Biochemist: The target is eukaryotic translation initiation factor 5A from Mesangiospermae, the large group that holds most flowering plants; this protein helps ribosomes keep moving as they build a chain. The site is a patch of strands with loops beside it, and the binder is a small protein of 73 residues.

Target: MSDEEHQFESKADAGASKTFPQQAGTIRKNGYIVIKGRACKVVEVSTSKTGKHGHAKCHFVAIDIFNGKKLEDIVPSSHNCDVPHVNRTDYQLIDISEDGFVSLLTDSGSTKDDLKLPTDDALLTQIKDGFAEGKDLVVSVMSAMGEEQICALKDIGPK

Starting binder: DELYEKFARQRYDYMMQQIELVRRFDPETADRYQALFRRAYDEGDYREIFRLAREFVQVRREVRRAQREARRQ

Predicted structure:
């Protein structure tokens, strides 16, 4: 094996990856898959054989976890798919700016200021109203493949 | 309630840093809020910490706006 392959293997092993490989035939409904560069949640999996040798293919119907669009892919059952690392992180909501950006307090004591209020009207209204009422709010942020979105709200104040 | 206290302590630490950013432009306001936050922390009044933090957001916005206007002039 060449030095370049050893170096690439070492870098791949040591580096953070946005996705990990998983065999298509093992991906189930409610799992995740990358389709056309998008992090998606699988809503339907069907398997069919094609050709006289019975090589199975998986048909994935999935929903982009950020924009909600439906995506589909057909992959041989034995092939690897990319599966995104999907994370949820809770942050204290400390400010909402006039242009709709939020300031979130991280566990490290720094702020995260690069997110806008969500586009979902119900969640948007809950956050804005709760903040204006003086509630002590925590938001959940979903992240995958370099994208992030506020996806939930919690009220942490006394009842 | 341990979670509520945890978030209040996080907020207090953050706010003490934010107060120092205001001090050079409005030392009287910084001294006032430092005393208010410290008192709330020492008394374990976590609800007051969150209330003061919300109030101070507007204070900091006003200081930053005044700073930007002064630098243009």
């Amino acid at each position: 094996m060449s030095d370049e392959e050893h170096q690439f293997e070492s870098k791949a092993d040591a580096g953070a990856s946005k996705t990990f490989p998983q065999q298509a035939g093992t991906i189930r409904k409610n799992g995740y898959i990358v389709i056309k560069g998008r992090a998606c949640k699988v809503v339907e999996v069907s398997t069919s054989k094609t050709g006289k040798h019975g090589h199975a293919k998986c048909h994935f119907v999935a929903i982009d976890i950020f924009n909600g669009k439906k995506l589909e892919d057909i992959v041989p059952s034995s092939h690897n798919c990319d599966v995104p690392h999907v994370n949820r992180t809770d942050y204290q909501l400390i400010d909402i700016s006039e242009d709709g950006f939020v300031s979130l307090l991280t566990d490290s004591g720094s702020t995260k200021d690069d997110l806008k209020l969500p586009t979902d009207d119900a969640l948007l209204t809950q956050i804005k109203d709760g903040f204006a009422e003086g509630k002590d709010l925590v938001v959940s942020v979903m992240s995958a493949m370099g994208e992030e979105q506020i996806c939930a709200l919690k009220d942490i104040g006394p009842k | 309630d341990e979670l509520y206290e945890k978030f209040a302590r996080q907020r207090y630490d953050y706010m003490m840093q934010q107060i120092e950013l205001v001090r050079r432009f409005d030392p009287e306001t910084a001294d006032r809020y430092q005393a208010l936050f410290r008192r709330a922390y020492d008394e374990g009044d976590y609800r007051e910490i969150f209330r003061l933090a919300r109030e101070f957001v507007q204070v900091r916005r006003e200081v930053r706006r005044a700073q930007r206007e002064a630098r243009r002039q």

Structural biologist: Everything we discuss, structures and rankings alike, comes from computation, and no experiment has tested any of it. On the target, the strands contribute D90, Q92, L93, I94, D95, I96, L105, T106, G109, T111 and V138, while the loops contribute D107, G134, K135, D136, I156, G157 and P158. So there are greasy patches with acidic residues among them. The binder meets this with helices 1 and 3. In helix 1, Y4 and F7 lie by I156, Q10 and R11 reach Q92, and Y14 packs against I94, L105 and T111. In helix 3, R47 touches P158, F50 and R54 meet D136, and V57 sits against D95. This design is our first template.

Biochemist: Start near the beginning of helix 1. The candidate carries Y4W, one aromatic for a larger one. What does it do?

Structural biologist: It scores level with the template, which stays. The binder's Y4 hydrogen-bonds to the target's D136 and packs on I156, G157 and P158. W4 keeps that packing but loses the bond to D136, and R11 elsewhere loses its bond to the backbone of L93. My inference is that the broad aromatic surface retained at position 4 offsets the lost polar contact.

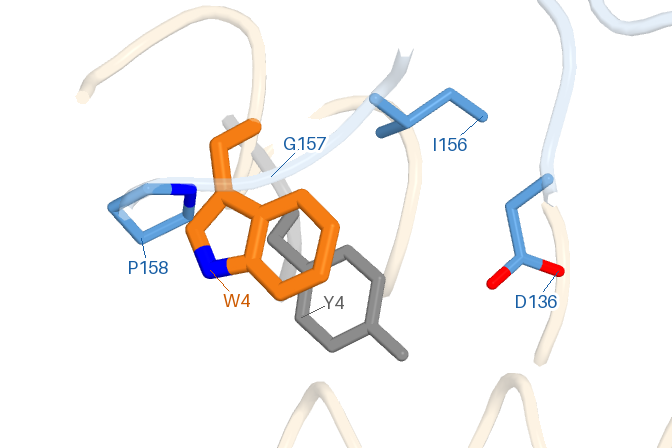
Y4W in close-up, with the old side chain gray, the new one orange and the target's D136, I156, G157 and P158 blue. Only one of the repeated predictions is pictured each time, with dashes for its possible hydrogen bonds; the text follows the consensus of the predictions, so the two can differ.

Biochemist: The next candidate makes two changes in helix 1, R11F and Y14F. One removes a charge, the other only a hydroxyl. How does it fare?

Structural biologist: It is far less likely to bind, by the model, so the template is unchanged. In the template, R11 hydrogen-bonds to Q92 and to the backbone of L93 and packs on I94, while Y14 packs on I94, L105 and T111. The model doesn't place the variant reliably, so there are no new contacts to trust. Phenylalanine can't replace arginine's charge or its hydrogen bonds, which may matter here, but this pair alone can't divide the blame.

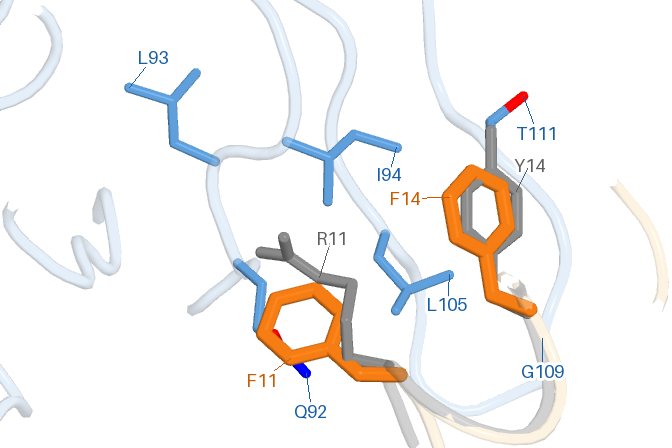
R11F and Y14F laid onto the earlier design's pose, near the target's Q92, L93, I94, L105, G109 and T111.

Biochemist: Then take R11F by itself, with Y14 left alone.

Structural biologist: That single change is also predicted to impair binding severely, and the template stands. R11's bonds to Q92 and the L93 backbone have no dependable replacement, as the pose is again uncertain. Losing a charged, hydrogen-bonding side chain is the likely reason. R11F is therefore enough to do great harm, and the effect of Y14F remains unknown.

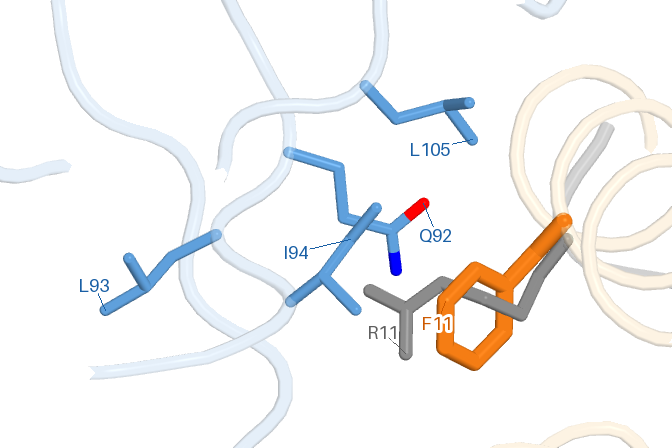
R11F in close-up, with the target's Q92, L93, I94 and L105.

Biochemist: What about Q10L together with R11A? Both neighbors give up polar groups.

Structural biologist: The candidate scores below the template, which we keep. Q10 hydrogen-bonds to Q92 and D107 and packs on L105; R11 makes the contacts we've just covered. Neither new side chain is placed with confidence. Alanine is small and uncharged, so it can't do arginine's work, but with two changes at once the share of each is open.

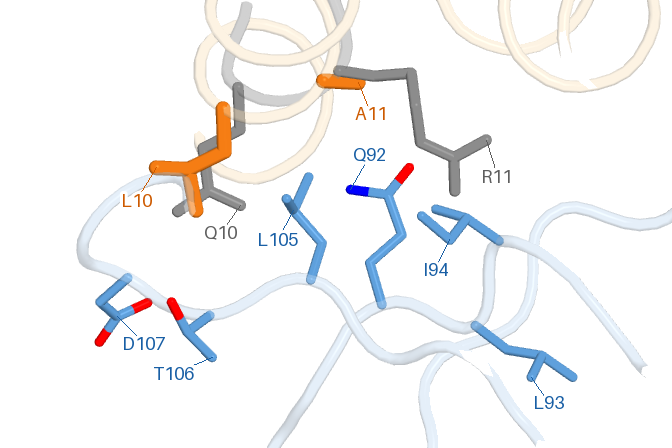
Q10L and R11A in close-up, with the target's Q92, L93, I94, L105, T106 and D107.

Biochemist: Over to helix 3, then. R54Q swaps a charged side chain for a neutral polar one.

Structural biologist: No real difference is predicted, and the template doesn't change. R54 forms a salt bridge with D136, hydrogen-bonds to the backbone of G134 and packs on that glycine. Q54 has only a marginal touch on G134. Glutamine has no charge to pair with D136, yet the ranking holds, so these contacts seem to add less than their number suggests.

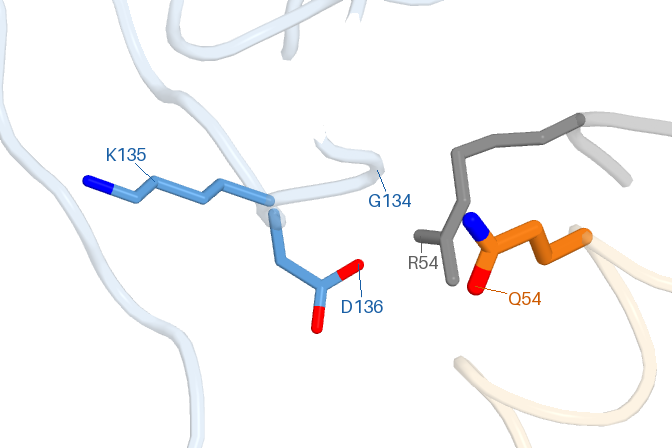
R54Q in close-up, with the target's G134, K135 and D136.

Biochemist: F50W, also in helix 3, puts in a bigger aromatic. Does the extra surface pay?

Structural biologist: It is predicted to impair binding, so F50 stays in the template. F50 packs on D136 alone, whereas W50 packs on Q92, D136 and I156. More contacts, then, but a lower ranking. Tryptophan's bulk may cost something in this spot, though the contacts themselves don't show what.

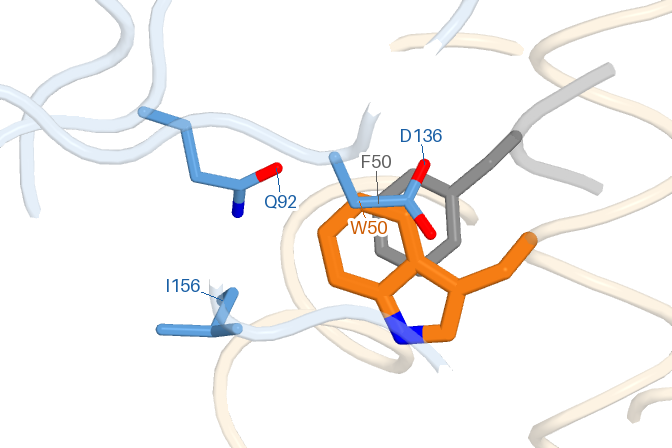
F50W in close-up, with the target's Q92, D136 and I156.

Biochemist: Now a pair across both helices: F7S and R54K. The first trades an aromatic for a small polar residue; the second keeps the positive charge.

Structural biologist: The model ranks it far below the template, which carries on. F7 packs on Q92, V138 and I156, and its backbone hydrogen-bonds to Q92. R54 has its salt bridge to D136 and its contacts with G134. The variant's pose is too uncertain to compare. Serine lacks the greasy surface to cover V138 and I156, so F7S is a plausible cause, but R54K isn't tested separately.

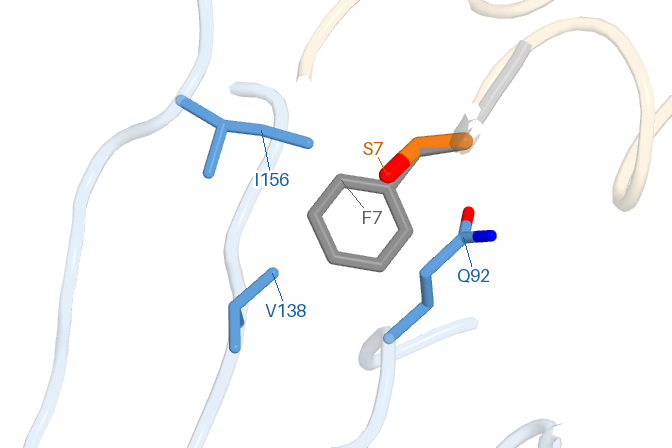
F7S laid onto the earlier design's pose, with the target's Q92, V138 and I156.

Biochemist: R47L comes next, at the helix 3 residue beside P158. Does losing a charge matter here?

Structural biologist: Not noticeably: the candidate ties with the template, which remains. R47 packs on P158, and so does L47. Since the listed contact is packing rather than a salt bridge, a nonpolar side chain can plausibly serve as well.

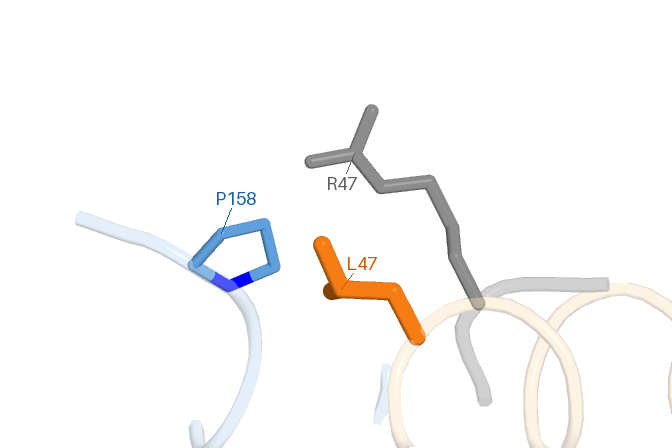
R47L in close-up, with the target's P158.

Biochemist: And Y14M with R47N? That takes an aromatic out of helix 1 and puts a short polar residue in helix 3.

Structural biologist: This one is less likely to bind, by the model, and is set aside. Y14 packs on I94, L105 and T111, and R47 on P158; neither replacement has a dependable position. Methionine lacks the aromatic ring, which may weaken the packing. R47L shows that position 47 can lose its arginine without harm, which points towards Y14M, but asparagine there isn't isolated.

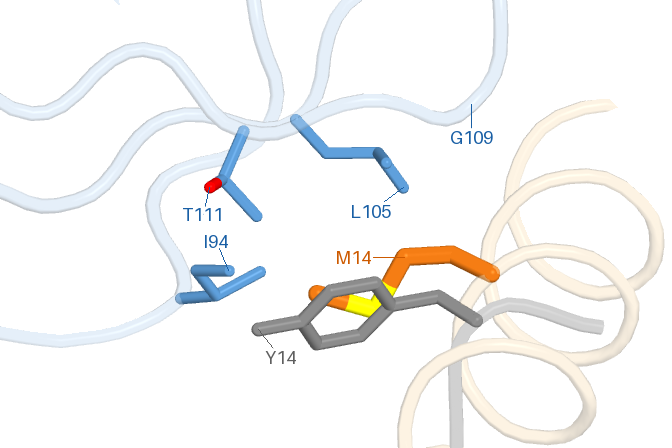
Y14M in close-up, with the target's I94, L105, G109 and T111.

Biochemist: Let's return to Q10L, this time with R11 intact.

Structural biologist: The candidate scores above the template and replaces it. Q10 hydrogen-bonds to Q92 and D107 and packs on L105; L10 is left with packing on D107. On paper that is a loss, so the contacts don't explain the gain. It does recast the earlier pair: with Q10L favorable alone, R11A is the likelier source of that decline.

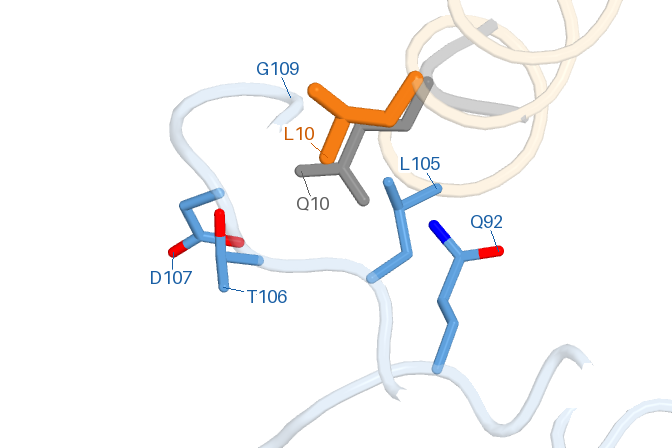
Q10L in close-up, with the target's Q92, L105, T106, D107 and G109.

Biochemist: With L10 now in the template, try R11N. Asparagine is at least polar.

Structural biologist: Binding is predicted to suffer badly, and R11 stays. The arginine's contacts with Q92, L93 and I94 have no reliable counterpart in the variant. Asparagine can hydrogen-bond, but it is shorter and uncharged, so polarity alone doesn't appear to be enough.

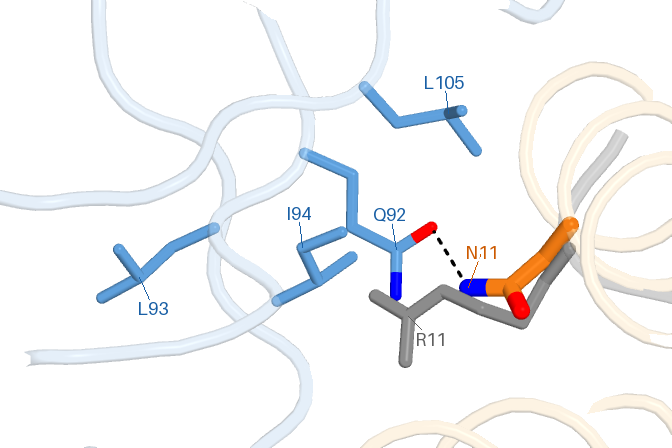
R11N in close-up, with the target's Q92, L93, I94 and L105.

Biochemist: F7Y adds just a hydroxyl to the aromatic ring. What does the model make of it?

Structural biologist: It is predicted to improve binding, and Y7 joins L10 in the template. The listed contacts are identical before and after: packing on Q92, V138 and I156, plus the backbone hydrogen bond to Q92. The aromatic ring is retained, but nothing in those contacts accounts for the improvement.

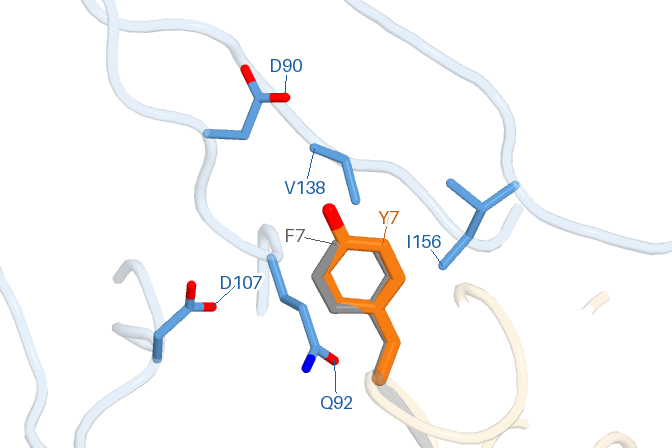
F7Y in close-up, with the target's D90, Q92, D107, V138 and I156.

Biochemist: Next, two changes in helix 3: F50M, aromatic to flexible and nonpolar, and R61K, one positive charge for another.

Structural biologist: The pair is more likely to bind, by the model, and both changes enter the template. M50 still packs on D136. R61 has a salt bridge with D95 and a hydrogen bond to the backbone of I96; K61 keeps only the salt bridge, as its charge allows. Elsewhere, Y4 gains a hydrogen bond and packing with D136, while R11's packing moves from I94 to Q92. The new Y4 contacts may help, but the gain can't be assigned to either change.

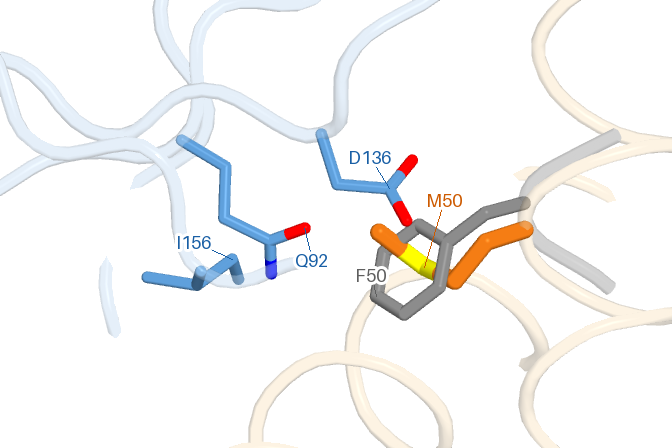
F50M in close-up, with the target's Q92, D136 and I156.

Biochemist: E2A and Y41M sit in helices 1 and 2. Do they matter?

Structural biologist: The model sees no meaningful change, so the template keeps E2 and Y41. Neither residue has a steady contact with the target, before or after, which fits the flat result.

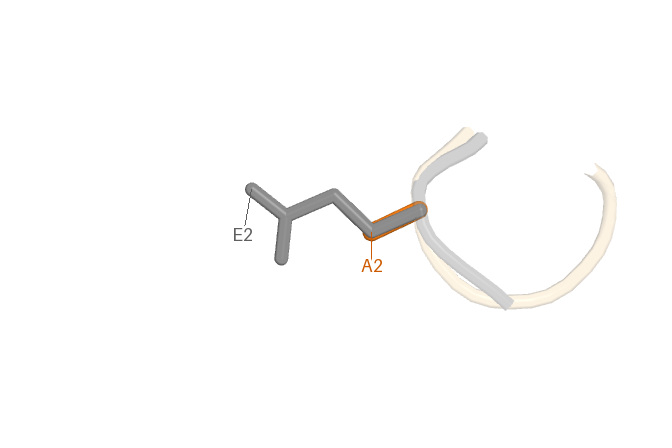
E2A in close-up, with no target residue near enough to be drawn.

Biochemist: Back to position 47 with R47V, a smaller nonpolar side chain than leucine.

Structural biologist: It comes out even with the template, and R47 is retained. V47 packs on P158 just as the arginine does. As with leucine, simple packing seems sufficient.

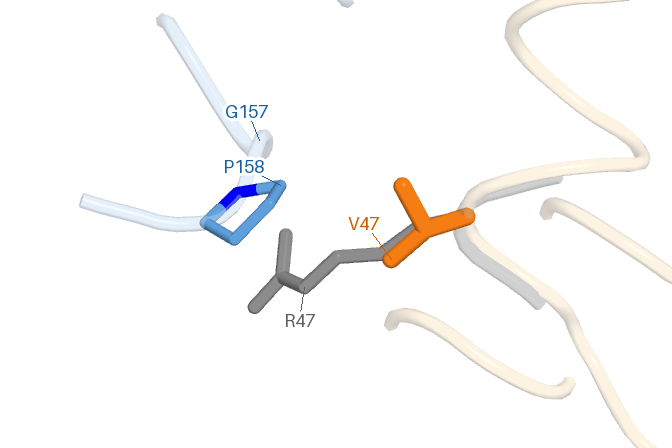
R47V in close-up, with the target's G157 and P158.

Biochemist: The last candidate combines R11Y with M50F, which restores the original residue at 50.

Structural biologist: It scores below the template, which therefore stands. R11 hydrogen-bonds to Q92 and packs on it; Y11 instead packs on I94 and L105. F50 packs on I156 as well as D136. So greasy contact increases while the arginine's charge and its bond to Q92 disappear. That loss is a reasonable suspect, given the other results at position 11, but M50F could contribute too.

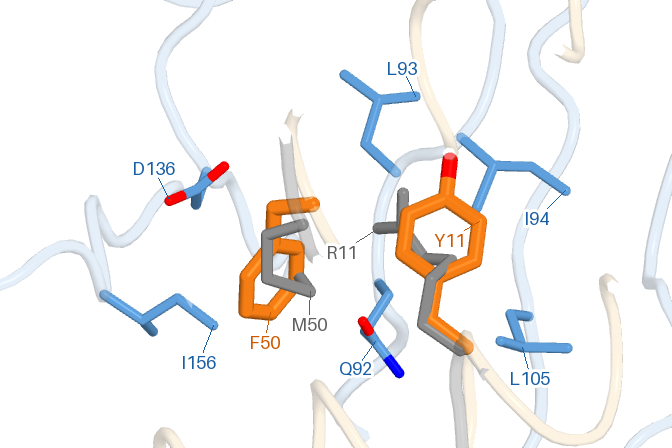
R11Y and M50F in close-up, with the target's Q92, L93, I94, L105, D136 and I156.

Biochemist: Which design finishes on top?

Structural biologist: The template with Q10L, F7Y, F50M and R61K. It is predicted to bind far better than the starting design.

Final binder: DELYEKYARLRYDYMMQQIELVRRFDPETADRYQALFRRAYDEGDYREIMRLAREFVQVRKEVRRAQREARRQ

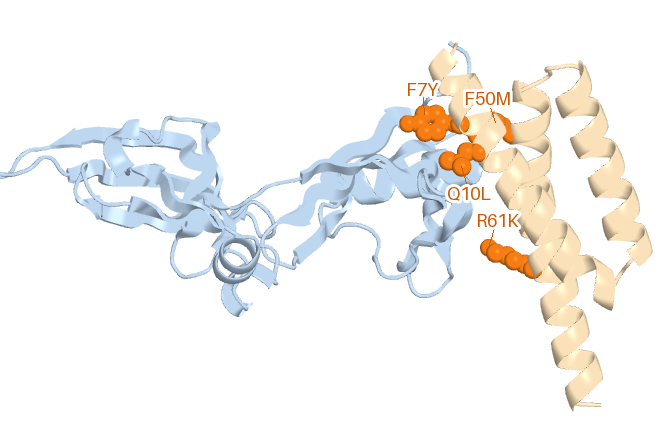
The whole final complex, with the target pale blue, the binder pale orange and the side chains that differ from the start as orange spheres.

Biochemist: So what does this target want from a binder?

Structural biologist: Above all, the predictions favor arginine at position 11, by Q92. Phenylalanine and asparagine each do great harm alone, and alanine and tyrosine appear only in pairs that fall. Position 7 favors an aromatic over Q92, V138 and I156, with tyrosine ahead of phenylalanine; serine is best avoided, though its test is shared with R54K. Leucine suits position 10, even without the glutamine's hydrogen bonds.

At position 4, tyrosine and tryptophan rank alike. Keeping Y14 against I94, L105 and T111 looks prudent, but its changes are never tested alone. Position 50 disfavors tryptophan; methionine does well, though only alongside R61K. A positive charge at 61 can pair with D95, and K6 makes a similar salt bridge with D107, though no change tests it.

Other positions are forgiving. Next to P158, residue 47 can be arginine, leucine or valine, and R54 can become glutamine despite its salt bridge to D136. The broader lesson is to protect the arginine by Q92 and the aromatic surface around it, and not to judge a change by its number of contacts: Q10L loses some and rises, while F50W gains some and falls.